# Fitting a minibinder to an IrrE N-terminal-like domain protein

How can a small protein cover exposed hydrophobic side chains while satisfying the backbone groups and charges around them? That is the problem posed by this site on an IrrE N-terminal-like domain-containing protein from Lapidilactobacillus concavus. The binder has 63 residues, forming two helices joined by a loop.

Target sequence: MDDNALTFILNYAFSINVGFTLTDELSPDSPSFSLPQSKRVFVNMNWQNKKELPFIAAHELGHVLNGDNTQKLLYYTTSATRIKIENEANKTGIDLLLKFCESADLMYDNYLTFMDDFGVPKTLTTLVKKRLTEWLLQNMD

Starting binder: DELKRLIKELEEVADKLTEFADKIQADNSSIPYIMVRDNKEYIELFKEFIKLSKQIKELADKQ

Predicted complex (target, then binder):
């Protein structure tokens, strides 16, 4: 487990009293998850695609940061609510990875390279383009 | 109904996962995470949470 982005996410969570529970004893296709009310993220370190772990951790931390614990019944029974919650966690997760980039003096001007390096799913391409563009403009000062 | 019952079961498993994590973290308070190894009881709680989550989603999608 030698991933500077993942280490940043773990340390950032620790600094704001969010705990991470890691295990490498689950099947390779077992999902990670979070318990926002408990302020804890659970990560399957045996995930089949290790490149995806930085974004997976950031996404799940995003649920905790966004306070997604008050809508469980609504989350499961209303697809519009579920989609909104997941999209906000994706946005927060991407922004956390950009915060890592700032701390490491990494500059990304190519969204495909960013997505490949941090394991961001291709279905989030439009969101990454938007977040990266806004981030680059903000950092011109 | 069955969906509400499954959600309650999920919440009970979540409470157990949290209790185990809090016990382990208390002994390792300066470390930013806990690594769960060789703890079969805790791994089964992980699996149960994942199983219930899948069952709930499948049931909700059929309604």
């Amino acid at each position: 487990m030698d991933d500077n982005a993942l280490t940043f996410i773990l340390n950032y969570a620790f600094s704001i009293n969010v705990g991470f529970t890691l295990t490498d004893e689950l099947s390779p296709d077992s999902p990670s998850f979070s318990l926002p009310q408990s302020k804890r993220v659970f990560v399957n370190m045996n995930w089949q695609n290790k490149k995806e772990l930085p974004f997976i951790a950031a996404h799940e931390l995003g649920h905790v940061l966004n306070g997604d614990n008050t809508q469980k019944l609504l989350y499961y029974t209303t697809s519009a609510t579920r989609i909104k919650i997941e999209n906000e966690a994706n946005k927060t997760g991407i922004d956390l990875l950009l915060k890592f980039c700032e701390s490491a003096d990494l500059m990304y001007d190519n969204y495909l390279t960013f997505m490949d390096d941090f394991g961001v799913p291709k279905t989030l391409t439009t969101l990454v383009k938007k977040r990266l563009t806004e981030w680059l403009l903000q950092n011109m000062d | 109904d069955e969906l509400k019952r499954l959600i309650k079961e999920l919440e009970e498993v979540a409470d157990k996962l949290t209790e185990f994590a809090d016990k382990i973290q208390a002994d390792n308070s300066s470390i930013p995470y806990i690594m769960v190894r060789d703890n079969k009881e805790y791994i089964e709680l992980f699996k149960e949470f994942i199983k219930l989550s899948k069952q709930i989603k499948e049931l909700a999608d059929k309604q």

Structures and effects alike are computed, not measured, with each effect coming from a comparison of predicted interfaces. Every trial makes substitutions in the template, the best binder so far.

## 1. What does Ile7Val do in the first helix?

Prediction: Ile7Val is expected to make little difference. Isoleucine rests on target Leu73, and the shorter valine touches both Leu73 and Lys72, so the extra carbon seems dispensable. The template stays.

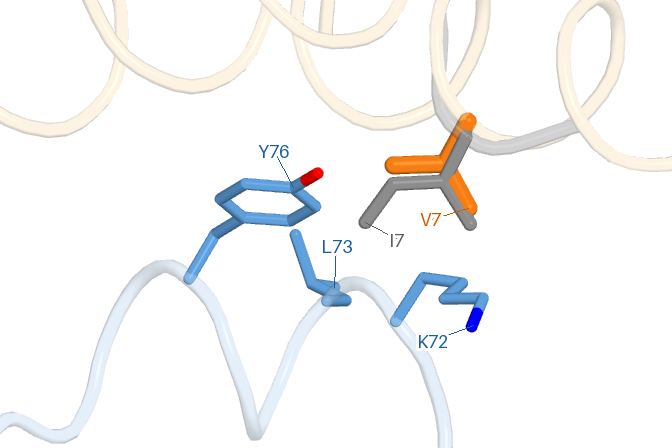
Ile7Val beside target Lys72, Leu73 and Tyr76, with the old side chain gray, the new one orange and target residues blue. Throughout, dashed lines are the polar contacts of just the one model drawn; the discussion ignores those that don't recur across predictions.

## 2. How does Ile31Val affect the loop?

Prediction: Ile31Val is expected to be neutral, leaving the template unchanged. Either side chain only grazes target Phe14, so there is little to lose.

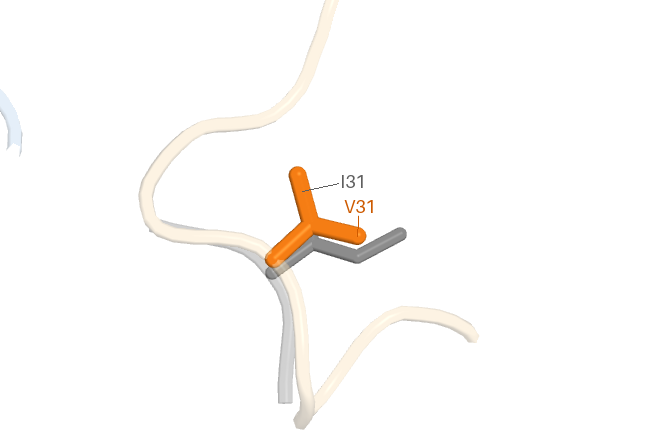
Ile31Val, with no target residue near enough to draw.

## 3. What follows from Pro32Met?

Prediction: Pro32Met is expected to help, and it joins the template. Proline in this loop position contacts only target Phe14, while methionine also reaches Leu10 and Asn11. Its long, flexible side chain probably covers more of that helix. This apparently outweighs a polar reshuffle: binder Asp22 gains a salt bridge to target Arg40, but Gln25 and Val36 lose hydrogen bonds and Arg37 its salt bridge.

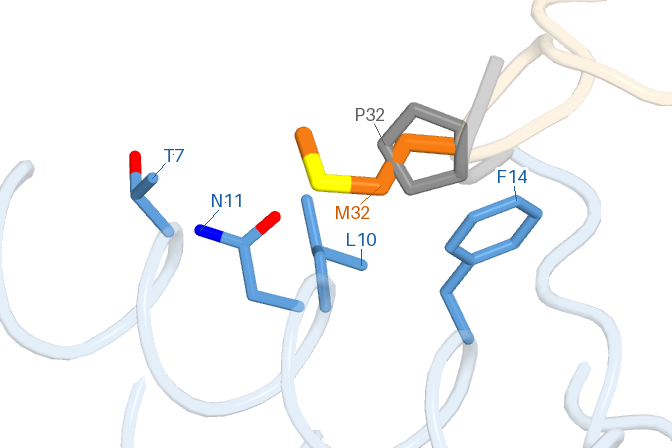
Pro32Met with target Thr7, Leu10, Asn11 and Phe14.

## 4. What about Ser29Gly, Ile31Gly, Tyr33Thr and Asp38Gly?

Prediction: Together they are expected to hurt, and none is kept. Threonine retains tyrosine's contacts with target Phe20 and Leu22 but misses Leu10, and binder Met32 loses target Asn11. The glycines may also loosen the loop, although no single cause is isolated.

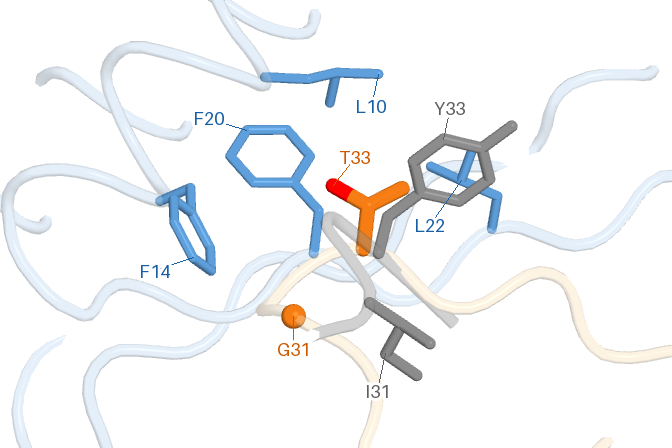
Tyr33Thr and Ile31Gly with target Leu10, Phe14, Phe20 and Leu22.

## 5. What does Phe49Thr do in the second helix?

Prediction: Phe49Thr is expected to hurt, so phenylalanine stays. Its ring spans target Phe33 and Leu35, whereas threonine reaches only Phe33. A small polar side chain probably leaves this hydrophobic strand surface less well covered.

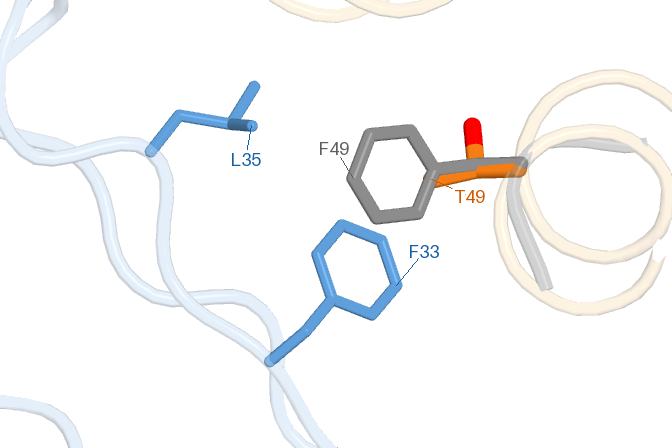
Phe49Thr with target Phe33 and Leu35.

## 6. How do Tyr33Phe, Arg37Glu, Phe46Val and Ile56Phe combine?

Prediction: This set is expected to hurt greatly and is dropped. Binder position 33 keeps its partners, but Val46 loses target Thr21 and Thr23, and Phe56 trades target Tyr76 for Leu74. Glu37 brings negative charge near target Glu25, and the first helix loses contacts with target Lys72 and Leu73. Their separate costs are unknown.

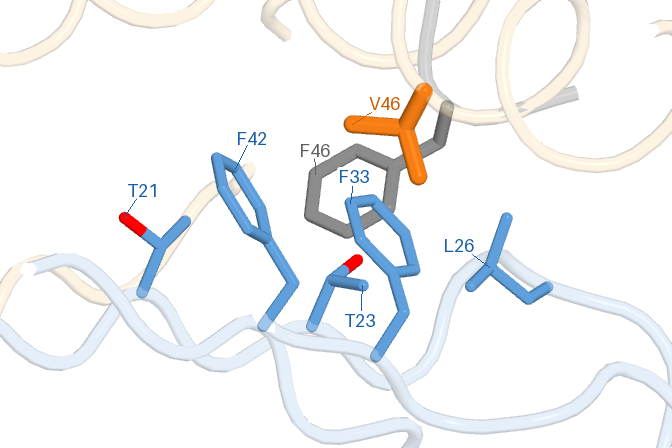
Phe46Val with target Thr21, Thr23, Leu26, Phe33 and Phe42.

## 7. What comes of Leu17Tyr, Ser29Asn, Phe46Leu and Ala60Glu?

Prediction: They are expected to hurt substantially, so the template stands. Leu17, in the first helix, lies against target Phe33 and Phe42; tyrosine leaves both, touching Leu35 and hydrogen-bonding to Thr21. Leu46 loses target Thr21 and Thr23, while Glu60 gains a salt bridge to target Arg82. The new polar bonds may not repay the lost packing.

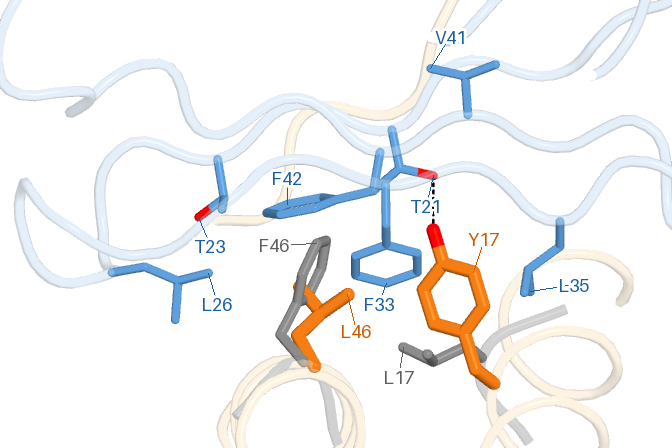
Phe46Leu and Leu17Tyr with target Thr21, Thr23, Leu26, Phe33, Leu35 and Phe42.

## 8. What happens with Leu10Asn, Leu17Trp, Gln25Phe and Ser30Asn?

Prediction: The group is expected to hurt badly and is set aside. Trp17 exchanges target Phe33 for Leu35, Asn10 weakens the contact with target Lys72, and Phe25 settles against target Gly19 and Arg40. Binder Thr18 and Ala21 lose target Ser38 and Arg40, respectively. Added bulk may displace the first helix, though no one substitution can be blamed.

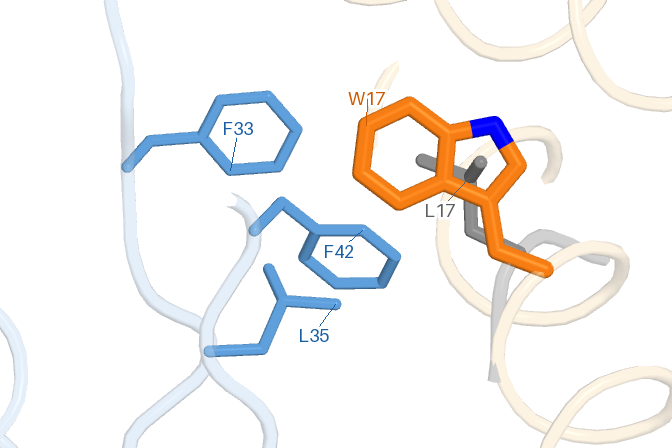
Leu17Trp with target Phe33, Leu35 and Phe42.

## 9. How do Ser30Val, Asn39Leu, Phe46Met and Ser53Val fare?

Prediction: These are expected to hurt severely, and the template remains. Among the replaced residues, only Phe46 has substantial target contact. The variant cannot be placed reliably on the target, so contacts cannot explain the result.

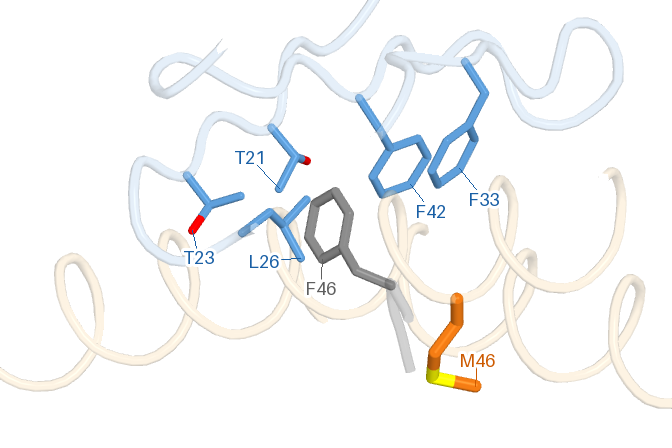
Phe46Met, overlaid on the template's pose, with target Thr21, Thr23, Leu26, Phe33 and Phe42.

## 10. What does Ala14Gln change?

Prediction: Ala14Gln is expected to hurt, so alanine stays. Glutamine keeps this first-helix position against target Leu35 and adds a hydrogen bond to target Lys72. The contacts show no loss, but the larger side chain may crowd a snug spot.

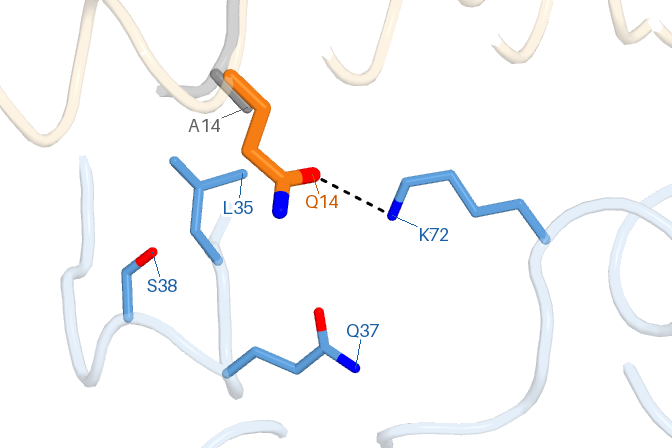
Ala14Gln with target Leu35, Gln37, Ser38 and Lys72.

## 11. What is the effect of Leu17Val?

Prediction: Leu17Val is expected to hurt and is not adopted. Valine keeps target Phe42 but loses Phe33, as does binder Phe46. Tyrosine and tryptophan also miss Phe33, suggesting that leucine's shape suits the space between these target rings.

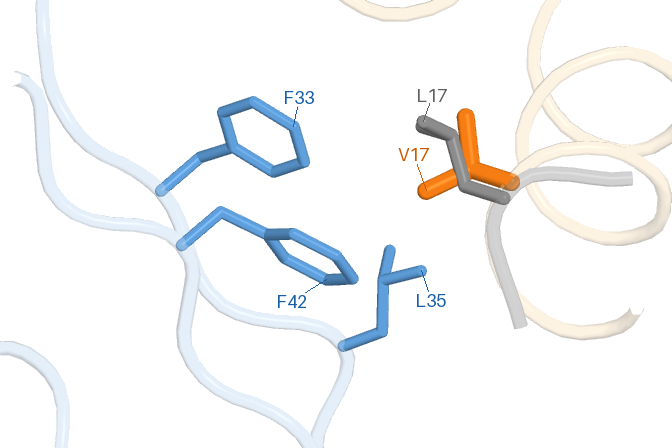
Leu17Val with target Phe33, Leu35 and Phe42.

## 12. What about Phe49Tyr?

Prediction: No real change is expected from Phe49Tyr, and the template holds. Tyrosine covers target Phe33 and Leu35 as phenylalanine does, so the ring seems to matter more than the hydroxyl.

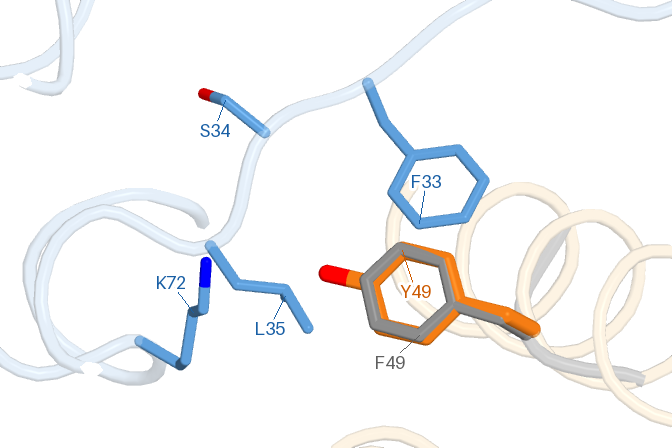
Phe49Tyr with target Phe33, Ser34, Leu35 and Lys72.

## 13. What does Phe46Ile do?

Prediction: Phe46Ile is expected to leave binding much the same, so the template is retained. Isoleucine gives up target Thr21 and Thr23 but keeps Leu26, Phe33 and Phe42. Binder Tyr42 may compensate, gaining a hydrogen bond to target Thr21 and contact with target Phe42. Losing the threonines is thus unlikely to explain trials 6 and 7 by itself.

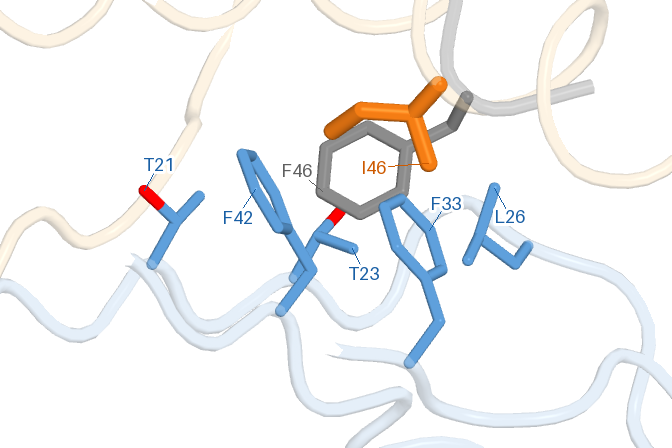
Phe46Ile with target Thr21, Thr23, Leu26, Phe33 and Phe42.

## 14. How does Ile7Phe compare?

Prediction: Ile7Phe is expected to be neutral, and isoleucine stays. The ring adds target Tyr76 to Lys72 and Leu73, but binder Leu3 and Ala60 lose their contacts with that target helix. The gains and losses may cancel.

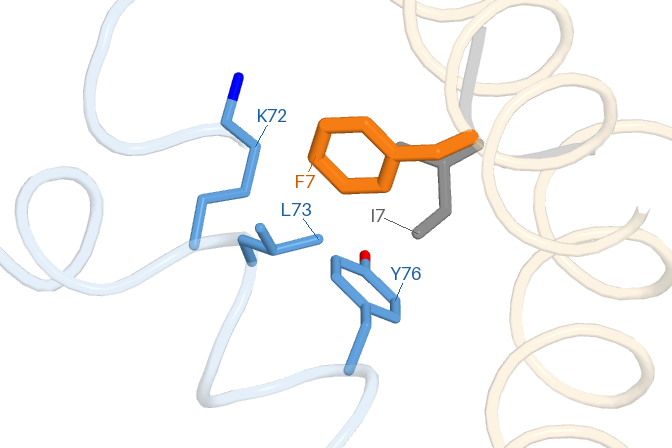
Ile7Phe with target Lys72, Leu73 and Tyr76.

## 15. What follows from Ala14Ile?

Prediction: Ala14Ile is expected to hurt and is left out. Isoleucine still touches target Leu35, and no contact disappears. Since polar and hydrophobic replacements both fare worse, limited room is a plausible reason.

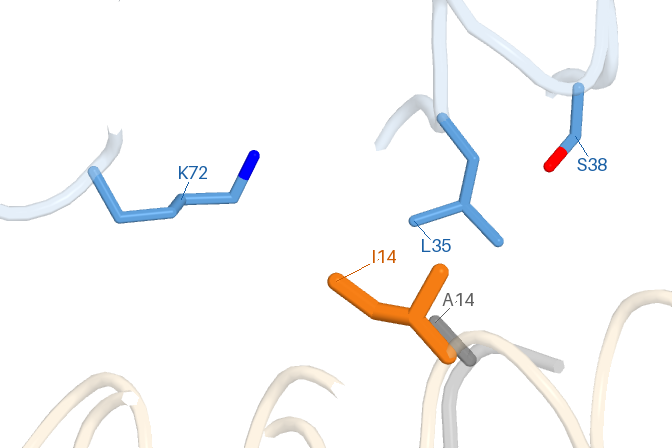
Ala14Ile with target Leu35, Ser38 and Lys72.

## 16. How do Lys4Glu, Ile31His, Val36Ile and Phe49Leu combine?

Prediction: The combination is expected to hurt, leaving the template in place. Ile36 adds packing against target Thr21, and His31 still only brushes target Phe14. However, Glu4 loosens its contact with target Leu73, and Leu49 misses target Leu35. That last loss echoes Phe49Thr and may contribute.

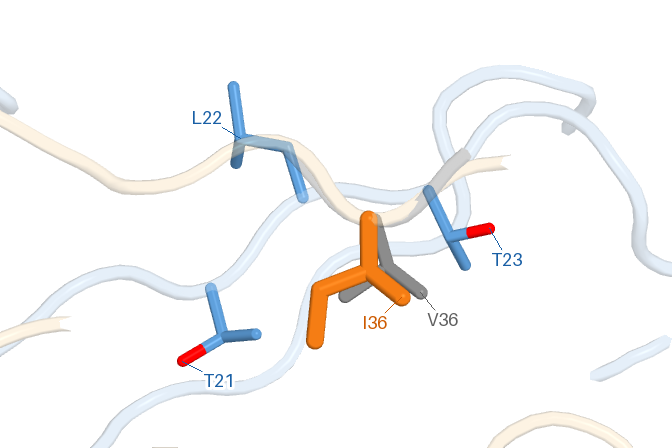
Val36Ile with target Thr21, Leu22 and Thr23.

## 17. What comes of Ala21Ser, Ile31Leu, Val36Ile and Phe46Ile?

Prediction: Together they are expected to help, and all enter the template. Ser21 stays against target Arg40, and Leu31 remains peripheral. Ile36 keeps its backbone bond to target Leu22 and now covers Thr21 and Thr23, which Ile46 vacates. Binder Gln25 and Arg37 regain their bonds to target Arg40 and Asp24, while Asp22 loses its salt bridge. Phe46Ile alone is neutral, so the isoleucines may complement each other, but credit belongs to the set.

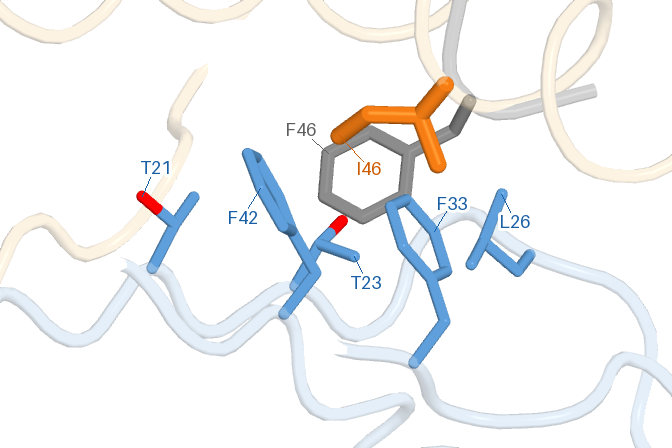
Phe46Ile with target Thr21, Thr23, Leu26, Phe33 and Phe42.

## What does this target want from a binder?

The best design carries Ala21Ser, Ile31Leu, Pro32Met, Val36Ile and Phe46Ile. Its interface is confidently modelled, and it is predicted to bind better than the starting design.

Final binder: DELKRLIKELEEVADKLTEFSDKIQADNSSLMYIMIRDNKEYIELIKEFIKLSKQIKELADKQ

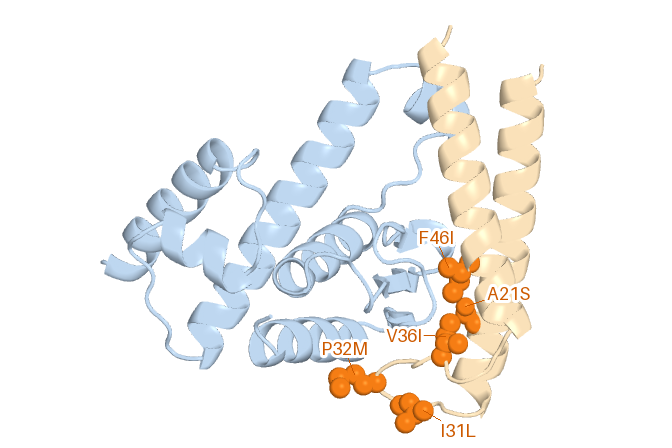
The final complex, with the target pale blue, the binder pale orange and side chains changed from the start as orange spheres.

The predictions favor a fitted hydrophobic surface over target Phe33, Leu35 and Phe42. On the binder, that means small alanine at 14, leucine at 17, isoleucine or phenylalanine at 46 and an aromatic ring at 49. Position 7 accepts hydrophobic side chains of varied size.

In the binder's loop, they favor methionine at 32, reaching target Leu10, Asn11 and Phe14, with Tyr33 retained alongside. The backbone of binder Ile34 and Ile36 pairs with the target strand at Phe20 and Leu22, and isoleucine at 36 suits the neighboring threonines in the final combination.

They argue against enlarging position 14, shrinking 17 or 49, and, less certainly, placing large rings at 17 or several glycines in the loop. An extra hydrogen bond or salt bridge does not by itself ensure better predicted binding.